Nanobody substitutions against a Bacillota peptidase M15B domain-containing protein

The nanobody covers a mostly helical surface, edged by loops, on a peptidase M15B domain-containing protein from Bacillota. This surface mixes charged and polar side chains with hydrophobic ones. Nothing here comes from measurement, as both structures and outcomes are computed predictions.

Target sequence: MTKIIVDNVYENTLETYYRSEDDTMPYVYGNTMRVKEFRGSSRSSVLWTTNAAMEAWNATRRTYGSPIPFRYAFKRIWEGGHGRQSQHYAGVSFDVGQSLSQSQRNRIWNVANDLGVWSYVEPQYMTPTWDGVSLKKYSST

Starting nanobody: QVQLQESGGGLVQAGGSLRLSCAASGNSYYLAIMGWYRQAPGKEREFVAAINVGGGTNYADSVKGRFTISRDNAKNTVYLQMNSLKPEDTAVYYCASLFGDYWGQGTQVTVSS

Predicted complex (target, then binder):
Amino acid sequence: MTKIIVDNVYENTLETYYRSEDDTMPYVYGNTMRVKEFRGSSRSSVLWTTNAAMEAWNATRRTYGSPIPFRYAFKRIWEGGHGRQSQHYAGVSFDVGQSLSQSQRNRIWNVANDLGVWSYVEPQYMTPTWDGVSLKKYSST
Amino acid sequence: QVQLQESGGGLVQAGGSLRLSCAASGNSYYLAIMGWYRQAPGKEREFVAAINVGGGTNYADSVKGRFTISRDNAKNTVYLQMNSLKPEDTAVYYCASLFGDYWGQGTQVTVSS
Repeated sequence: MTKIIVDNVYENTLETYYRSEDDTMPYVYGNTMRVKEFRGSSRSSVLWTTNAAMEAWNATRRTYGSPIPFRYAFKRIWEGGHGRQSQHYAGVSFDVGQSLSQSQRNRIWNVANDLGVWSYVEPQYMTPTWDGVSLKKYSST
Repeated sequence: QVQLQESGGGLVQAGGSLRLSCAASGNSYYLAIMGWYRQAPGKEREFVAAINVGGGTNYADSVKGRFTISRDNAKNTVYLQMNSLKPEDTAVYYCASLFGDYWGQGTQVTVSS
């Protein structure tokens, strides 16, 4: 079982979940994001996210309607590869679709941008870079 | 926490129009992004359209230019205007909240040739 802490940003509480790596993350449904997909290459024994970020992903993935591979979703600061203020460390910033075609990344980008659920969608012209489609959901009131 | 009630389904000839409504009630957090899905006999449920509280929209490619989703935030009601209907649009149409797993009971739309 993997320990998952969710910052419930509406209730201002921390929720604890225990799930297998093959189970779906809290607040997403179907097979839109399994624990192991969110974990990626992280070796952390505890995963962190917010309900807001998970539900933004849920809406995006269910609207797009096809699998979206993750490059990065969760990463702790000591695991390298990102700046000190990277939202990956709070599990609220996702880099996705790097392994897909540019046409597929454009479709994902349009869905994410048009839904209006993300705090930040990296500009579309950045999607050919190594980050793919980059999405962030900050804690907001 | 959330209740969704669809209405406006029915029988219509190809080329015709129909307007679906979804009355929503409950926790406003789960009403922030609403959508329509449909399921034809023997097929999986598929995405049709979504709208956020600010009016931003998204559509499946098969309905772009023919269907329009809108919402009245004061009434917590979401609409799907369906124009230029085709027999392949025949399905049960479900209103859904995309933040969570809330669904209406569905309304039948049948498009005859």

Numbering is sequential along each chain and follows no antibody scheme. Each mutant is made from and compared with the parent sequence, meaning the best design up to that point.

The first mutant combines I to F at position 33 in CDR1 with N to Y at position 52 in CDR2, and is expected to be a much weaker binder. In the parent sequence, I33 rests against target V117, while N52 has no consistent partner. The mutant cannot be placed reliably on the target. Two new aromatic rings may crowd the interface, but their effects cannot be separated.

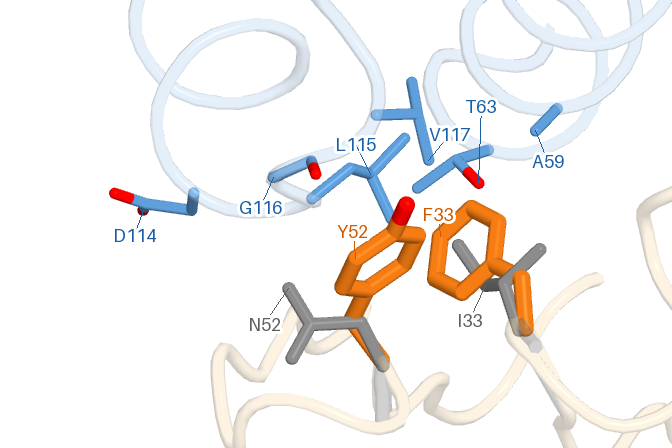
I to F at position 33 and N to Y at position 52 on the earlier pose, with old side chains gray, new ones orange, and target residues including A59, L115 and V117 blue. In every panel, a dashed line is a polar contact in that particular model; the discussion ignores those that don't recur across predictions.

With I to E at position 33 alone, predicted binding is much weaker. No dependable complex emerges. The substitution would put a carboxylate where isoleucine meets target V117, and a hydrophobic neighbor probably cannot repay the cost of stripping water from that charge.

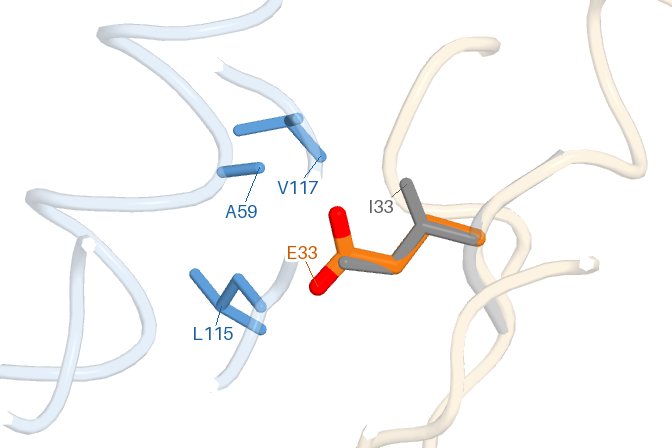
I to E at position 33, overlaid on the earlier pose beside target A59, L115 and V117.

G to P at position 100, in CDR3, is expected to give a much weaker binder. The glycine backbone hydrogen-bonds to target R62, whereas the mutant's placement is uncertain. Proline's ring sharply restricts the backbone and may exclude the loop shape that this bond needs.

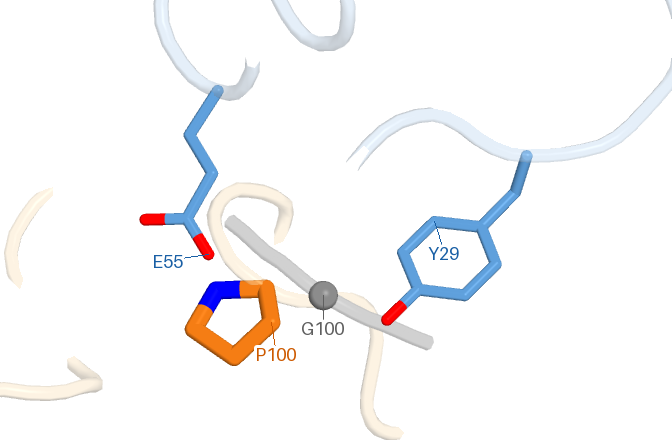
G to P at position 100, overlaid on the earlier pose near target Y29 and E55.

G to A at position 100 makes predicted binding much stronger, and this mutant becomes the parent sequence. A100 keeps the backbone hydrogen bond to target R62, and the pose shifts. Binder Y30 gains a hydrogen bond to target E55, framework Y37 to the backbone of target R62, and the binder's F99 backbone to target N58. Alanine is less flexible than glycine without being locked like proline, so it may steady CDR3 in a shape that seats the wider interface better.

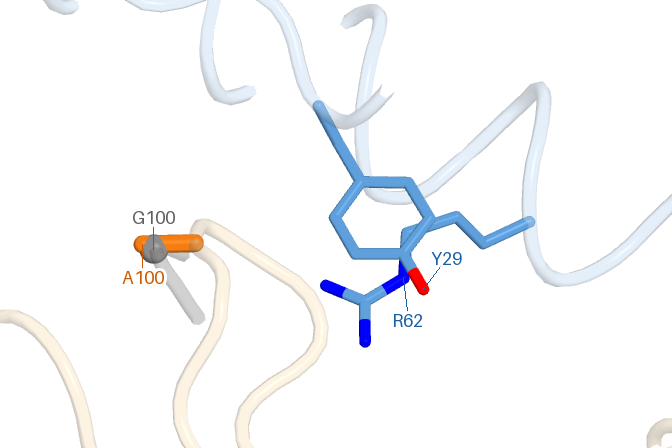
G to A at position 100, with target Y29 and R62.

After I to V at position 33, predicted binding is about the same, and the parent sequence keeps isoleucine. I33 now lies against target A59, L115 and V117, while the shorter valine only grazes L115 and V117. This hydrophobic patch apparently tolerates a looser fit from a similar aliphatic side chain.

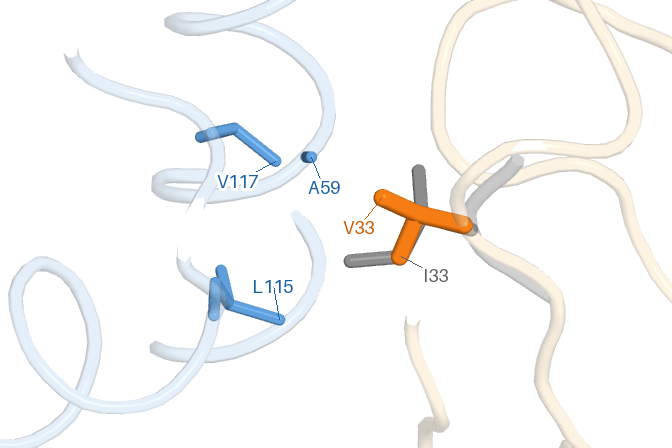
I to V at position 33, with target A59, L115 and V117.

The mutant with S to K at position 97, in CDR3, is expected to be a much weaker binder. S97 hydrogen-bonds to target R62 through its backbone, and with lysine there is no trustworthy pose. A backbone contact does not explain the side-chain preference, though a long, charged residue might disturb the loop.

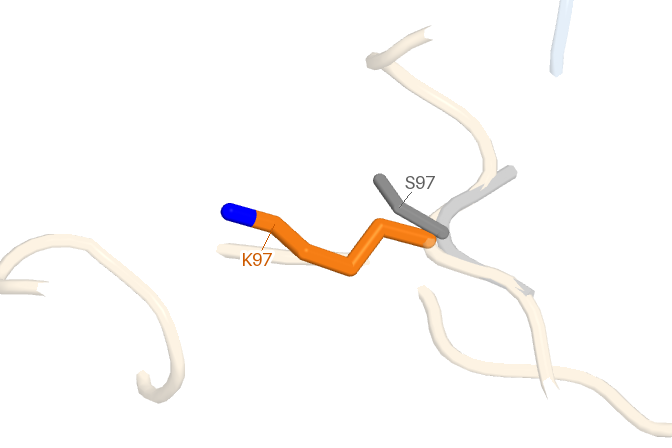
S to K at position 97 on the earlier pose, with no target residue near enough to draw.

Predicted binding is much weaker with L to A at position 98. In the parent sequence, this CDR3 leucine presses against target A59, and its backbone hydrogen-bonds to both the A59 backbone and target R62. The mutant has no well-defined placement. Alanine could in principle make the same backbone bonds, which suggests that leucine's bulk helps hold them in position.

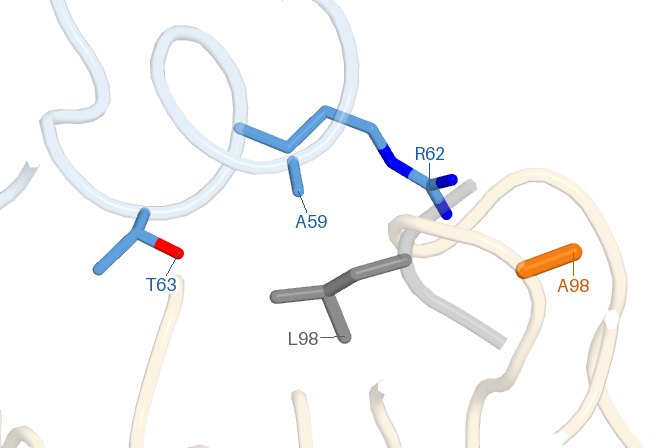
L to A at position 98, overlaid on the earlier pose beside target A59, R62 and T63.

G to L at position 56, in CDR2, leaves predicted binding much weaker. Both residues make only glancing contact with target D114, so the contacts do not explain the loss. The loop may depend on a backbone conformation that glycine adopts more easily.

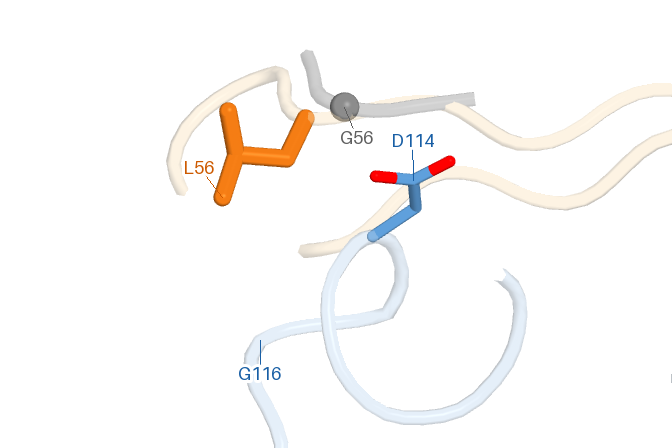
G to L at position 56, with target D114 and G116.

Pairing Y to Q at position 29 with Y to E at position 30 is expected to produce a much weaker binder. Both CDR1 tyrosines hydrogen-bond to target E55 in the parent sequence, and binder Y29 also leans on target Y10 and E55. The mutant docks differently, with Q29 against target Y138 and hydrogen-bonded to target S140, while E30 finds no lasting partner. Repulsion between E30 and target E55 could contribute, as could the lost aromatic packing.

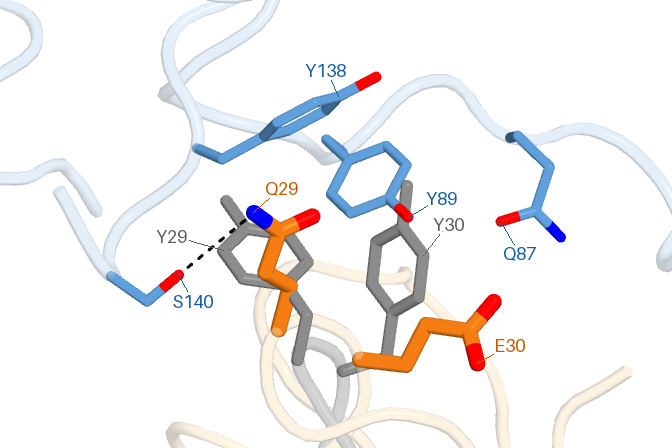
Y to Q at position 29 and Y to E at position 30, with the old binder overlaid on the new pose near target Q87, Y89, Y138 and S140.

For N to M at position 52 together with S to Q at position 97, predicted binding is much weaker. N52 in the current parent sequence hydrogen-bonds to the backbone of target L115, and the S97 backbone bonds to target R62. The mutant yields no reliable complex. Methionine lacks asparagine's hydrogen-bonding amide, but either substitution could be responsible.

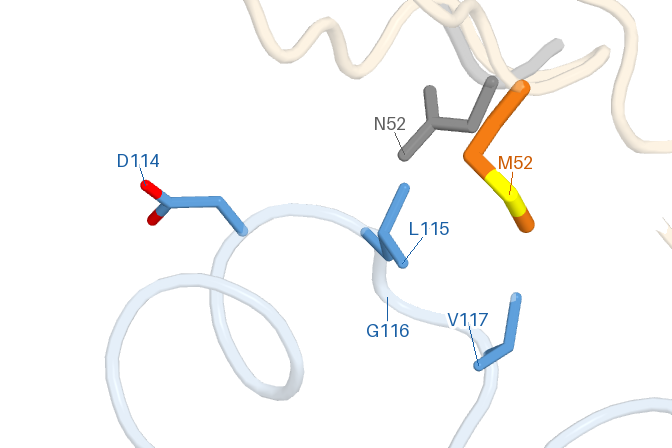
N to M at position 52, with target D114, L115, G116 and V117.

A mutant carrying I to T at position 33 and S to I at position 97 is expected to be a much weaker binder. Its pose is too uncertain for contacts to be assigned. Threonine would bring a hydroxyl to the hydrophobic patch of target A59, L115 and V117, and isoleucine adds bulk where the CDR3 backbone meets target R62. The share of each is unknown.

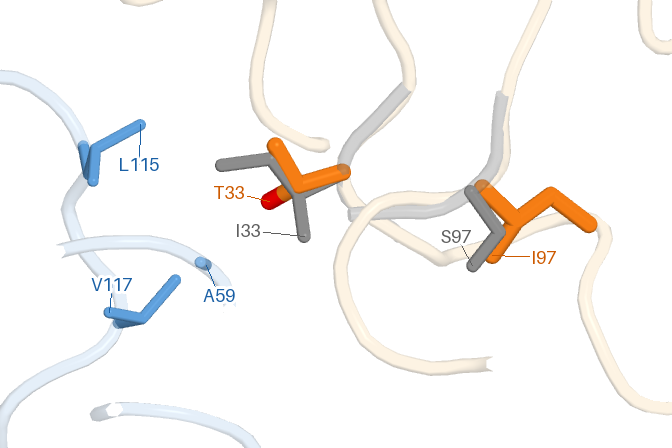
I to T at position 33 and S to I at position 97, overlaid on the earlier pose with target A59, L115 and V117.

Y to V at position 29 plus G to R at position 56 makes predicted binding much weaker. No clear binding mode remains. Valine has neither the reach nor the hydroxyl that tyrosine offers to target Y10 and E55. However, the glycine near target D114 is also replaced, and leucine there is costly by itself, so valine cannot be singled out.

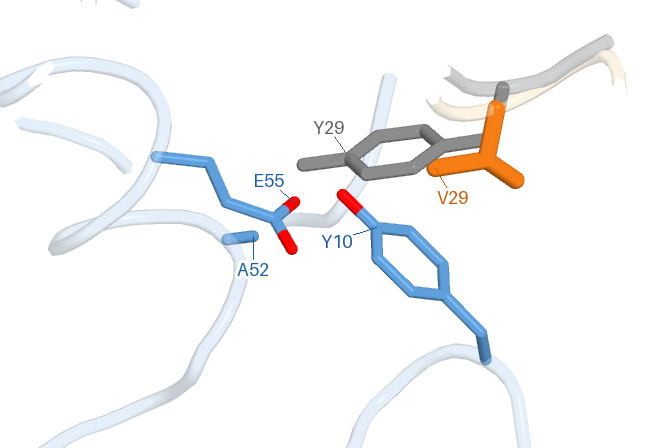
Y to V at position 29, with target Y10, A52 and E55.

With L to H at position 98, the nanobody is expected to be a weaker binder. It takes a different pose, in which H98 lies against target W48 in place of leucine's contacts with target A59 and R62. Taken with the alanine mutant, this suggests that the original site suits a side chain that is both sizable and nonpolar.

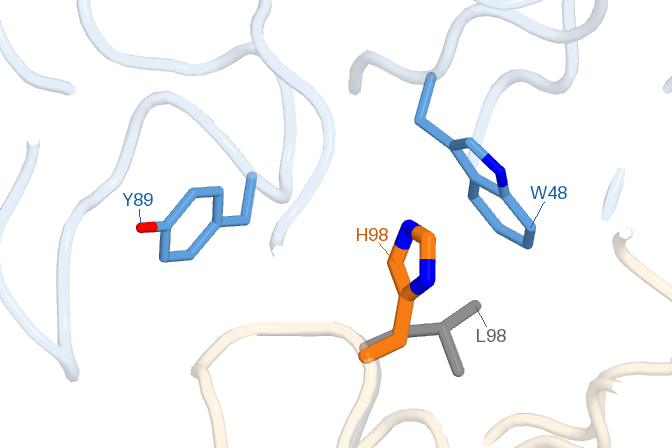
L to H at position 98, with the old binder overlaid on the new pose near target W48 and Y89.

Predicted binding is much weaker when S to G at position 97 accompanies F to N at position 99. In the parent sequence, F99 of CDR3 contacts target E55, A59 and V117, and its backbone bonds to target N58. The mutant sits differently, with N99 hydrogen-bonded to target S139 and G97 lacking serine's bond to target R62. Added flexibility and lost hydrophobic surface are both plausible causes.

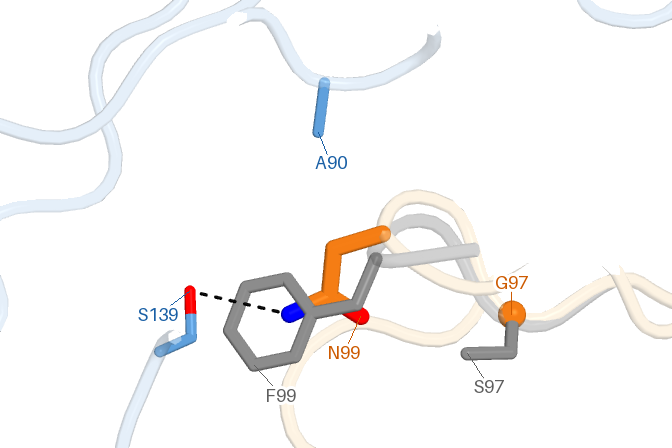
S to G at position 97 and F to N at position 99, with the old binder overlaid on the new pose near target A90 and S139.

Y to F at position 59, in CDR2, combined with F to R at position 99 is expected to give a much weaker binder. Binder Y59 has no persistent target contact, and the mutant cannot be docked with confidence. Placing a charge where F99 meets target A59 and V117 seems the likelier problem, although neither substitution is tested alone.

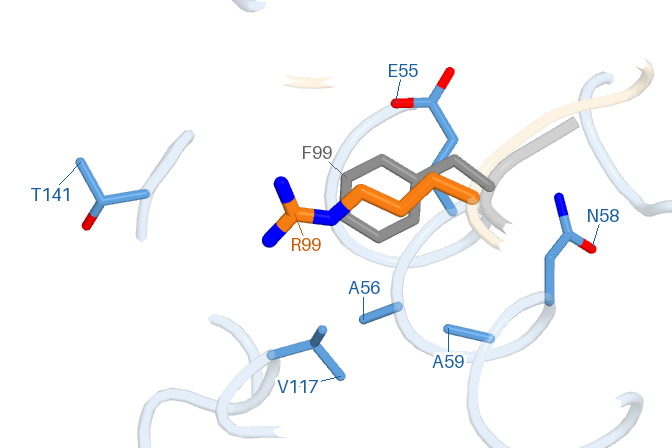
F to R at position 99, with target residues including E55, N58, A59 and V117.

Y to R at position 29 combined with F to L at position 99 makes predicted binding stronger, and both substitutions pass into the parent sequence. R29 still rests on target Y10 and forms a salt bridge with target E55 where tyrosine had a hydrogen bond. L99 keeps the contact with E55 and the backbone bond to target N58, but gives up packing against target A59 and V117. Binder I33 also loses its contact with A59. The new charge pair may outweigh these losses, but the gain can only be assigned to the two substitutions together.

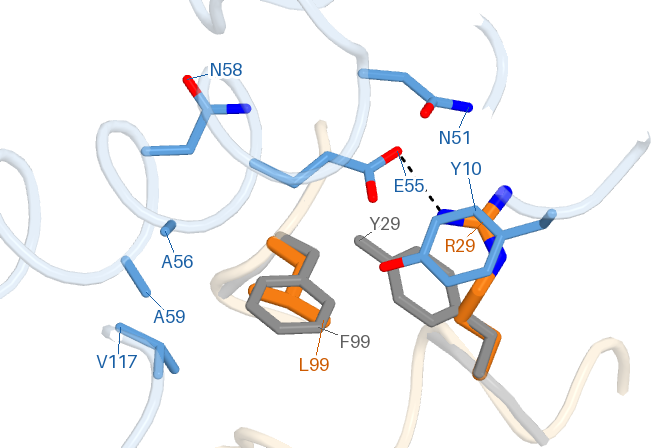
Y to R at position 29 and F to L at position 99, with target residues including Y10, E55, N58, A59 and V117.

The mutant with S to I at position 97 and L to N at position 99 is expected to be a much weaker binder. I97 retains the backbone bond to target R62. N99 still touches target E55 but loses the backbone bond to target N58. Farther away, binder Y30 loses its hydrogen bond and packing with E55, and framework W103 parts from target Y29. These scattered losses suggest that an altered CDR3 loosens neighboring contacts, through either substitution or both.

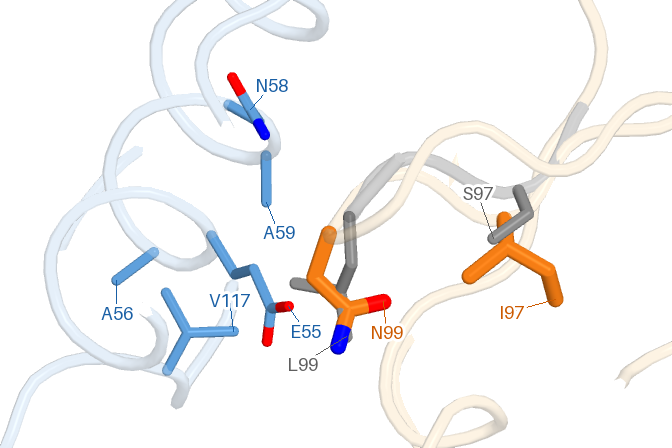
S to I at position 97 and L to N at position 99, with target E55, A56, N58, A59 and V117.

The best design overall carries G to A at position 100, Y to R at position 29 and F to L at position 99. It is expected to be a much stronger binder than the starting nanobody, and its interface is modelled with confidence.

Final nanobody: QVQLQESGGGLVQAGGSLRLSCAASGNSRYLAIMGWYRQAPGKEREFVAAINVGGGTNYADSVKGRFTISRDNAKNTVYLQMNSLKPEDTAVYYCASLLADYWGQGTQVTVSS

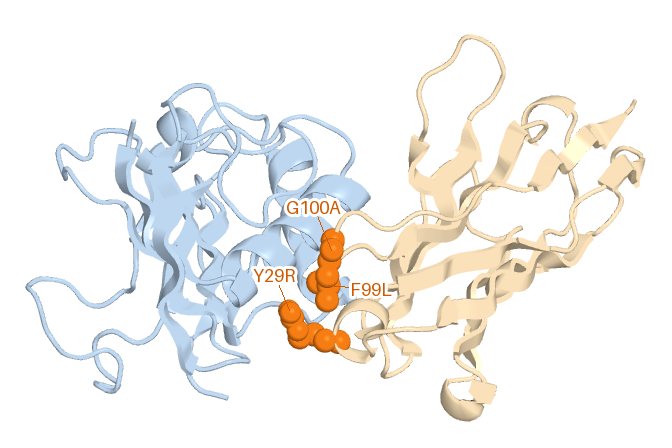
The whole final complex, with the target pale blue, the binder pale orange and the side chains that differ from the start as orange spheres.

The predictions favor a binder whose CDR3 backbone, from position 97 to 100, hydrogen-bonds to the helical target residues N58, A59 and R62. The preferred side chains are serine at 97, leucine at 98, a hydrophobic residue at 99 and alanine at 100, the one substitution that brings a large predicted gain by itself. In CDR1, they favor R29 and Y30 around target E55, with R29 also covering target Y10, although arginine is tested only alongside L99. Position 33 suits isoleucine or valine facing target V117, and position 56 is best left as glycine.

Around this core, binder N52 and N58 hydrogen-bond to the target's L115 backbone and D114, respectively. Binder Y37 engages target R62, F47 meets target T63, and D101 and W103 lie against target Y29. These contacts look worth preserving, though none is probed alone.

The predictions argue against proline at 100, lysine at 97, alanine or histidine at 98, glutamate at 33 and leucine at 56. Other replacements of S97, and polar or charged residues at 99, also look unfavorable, but that evidence comes only from paired substitutions.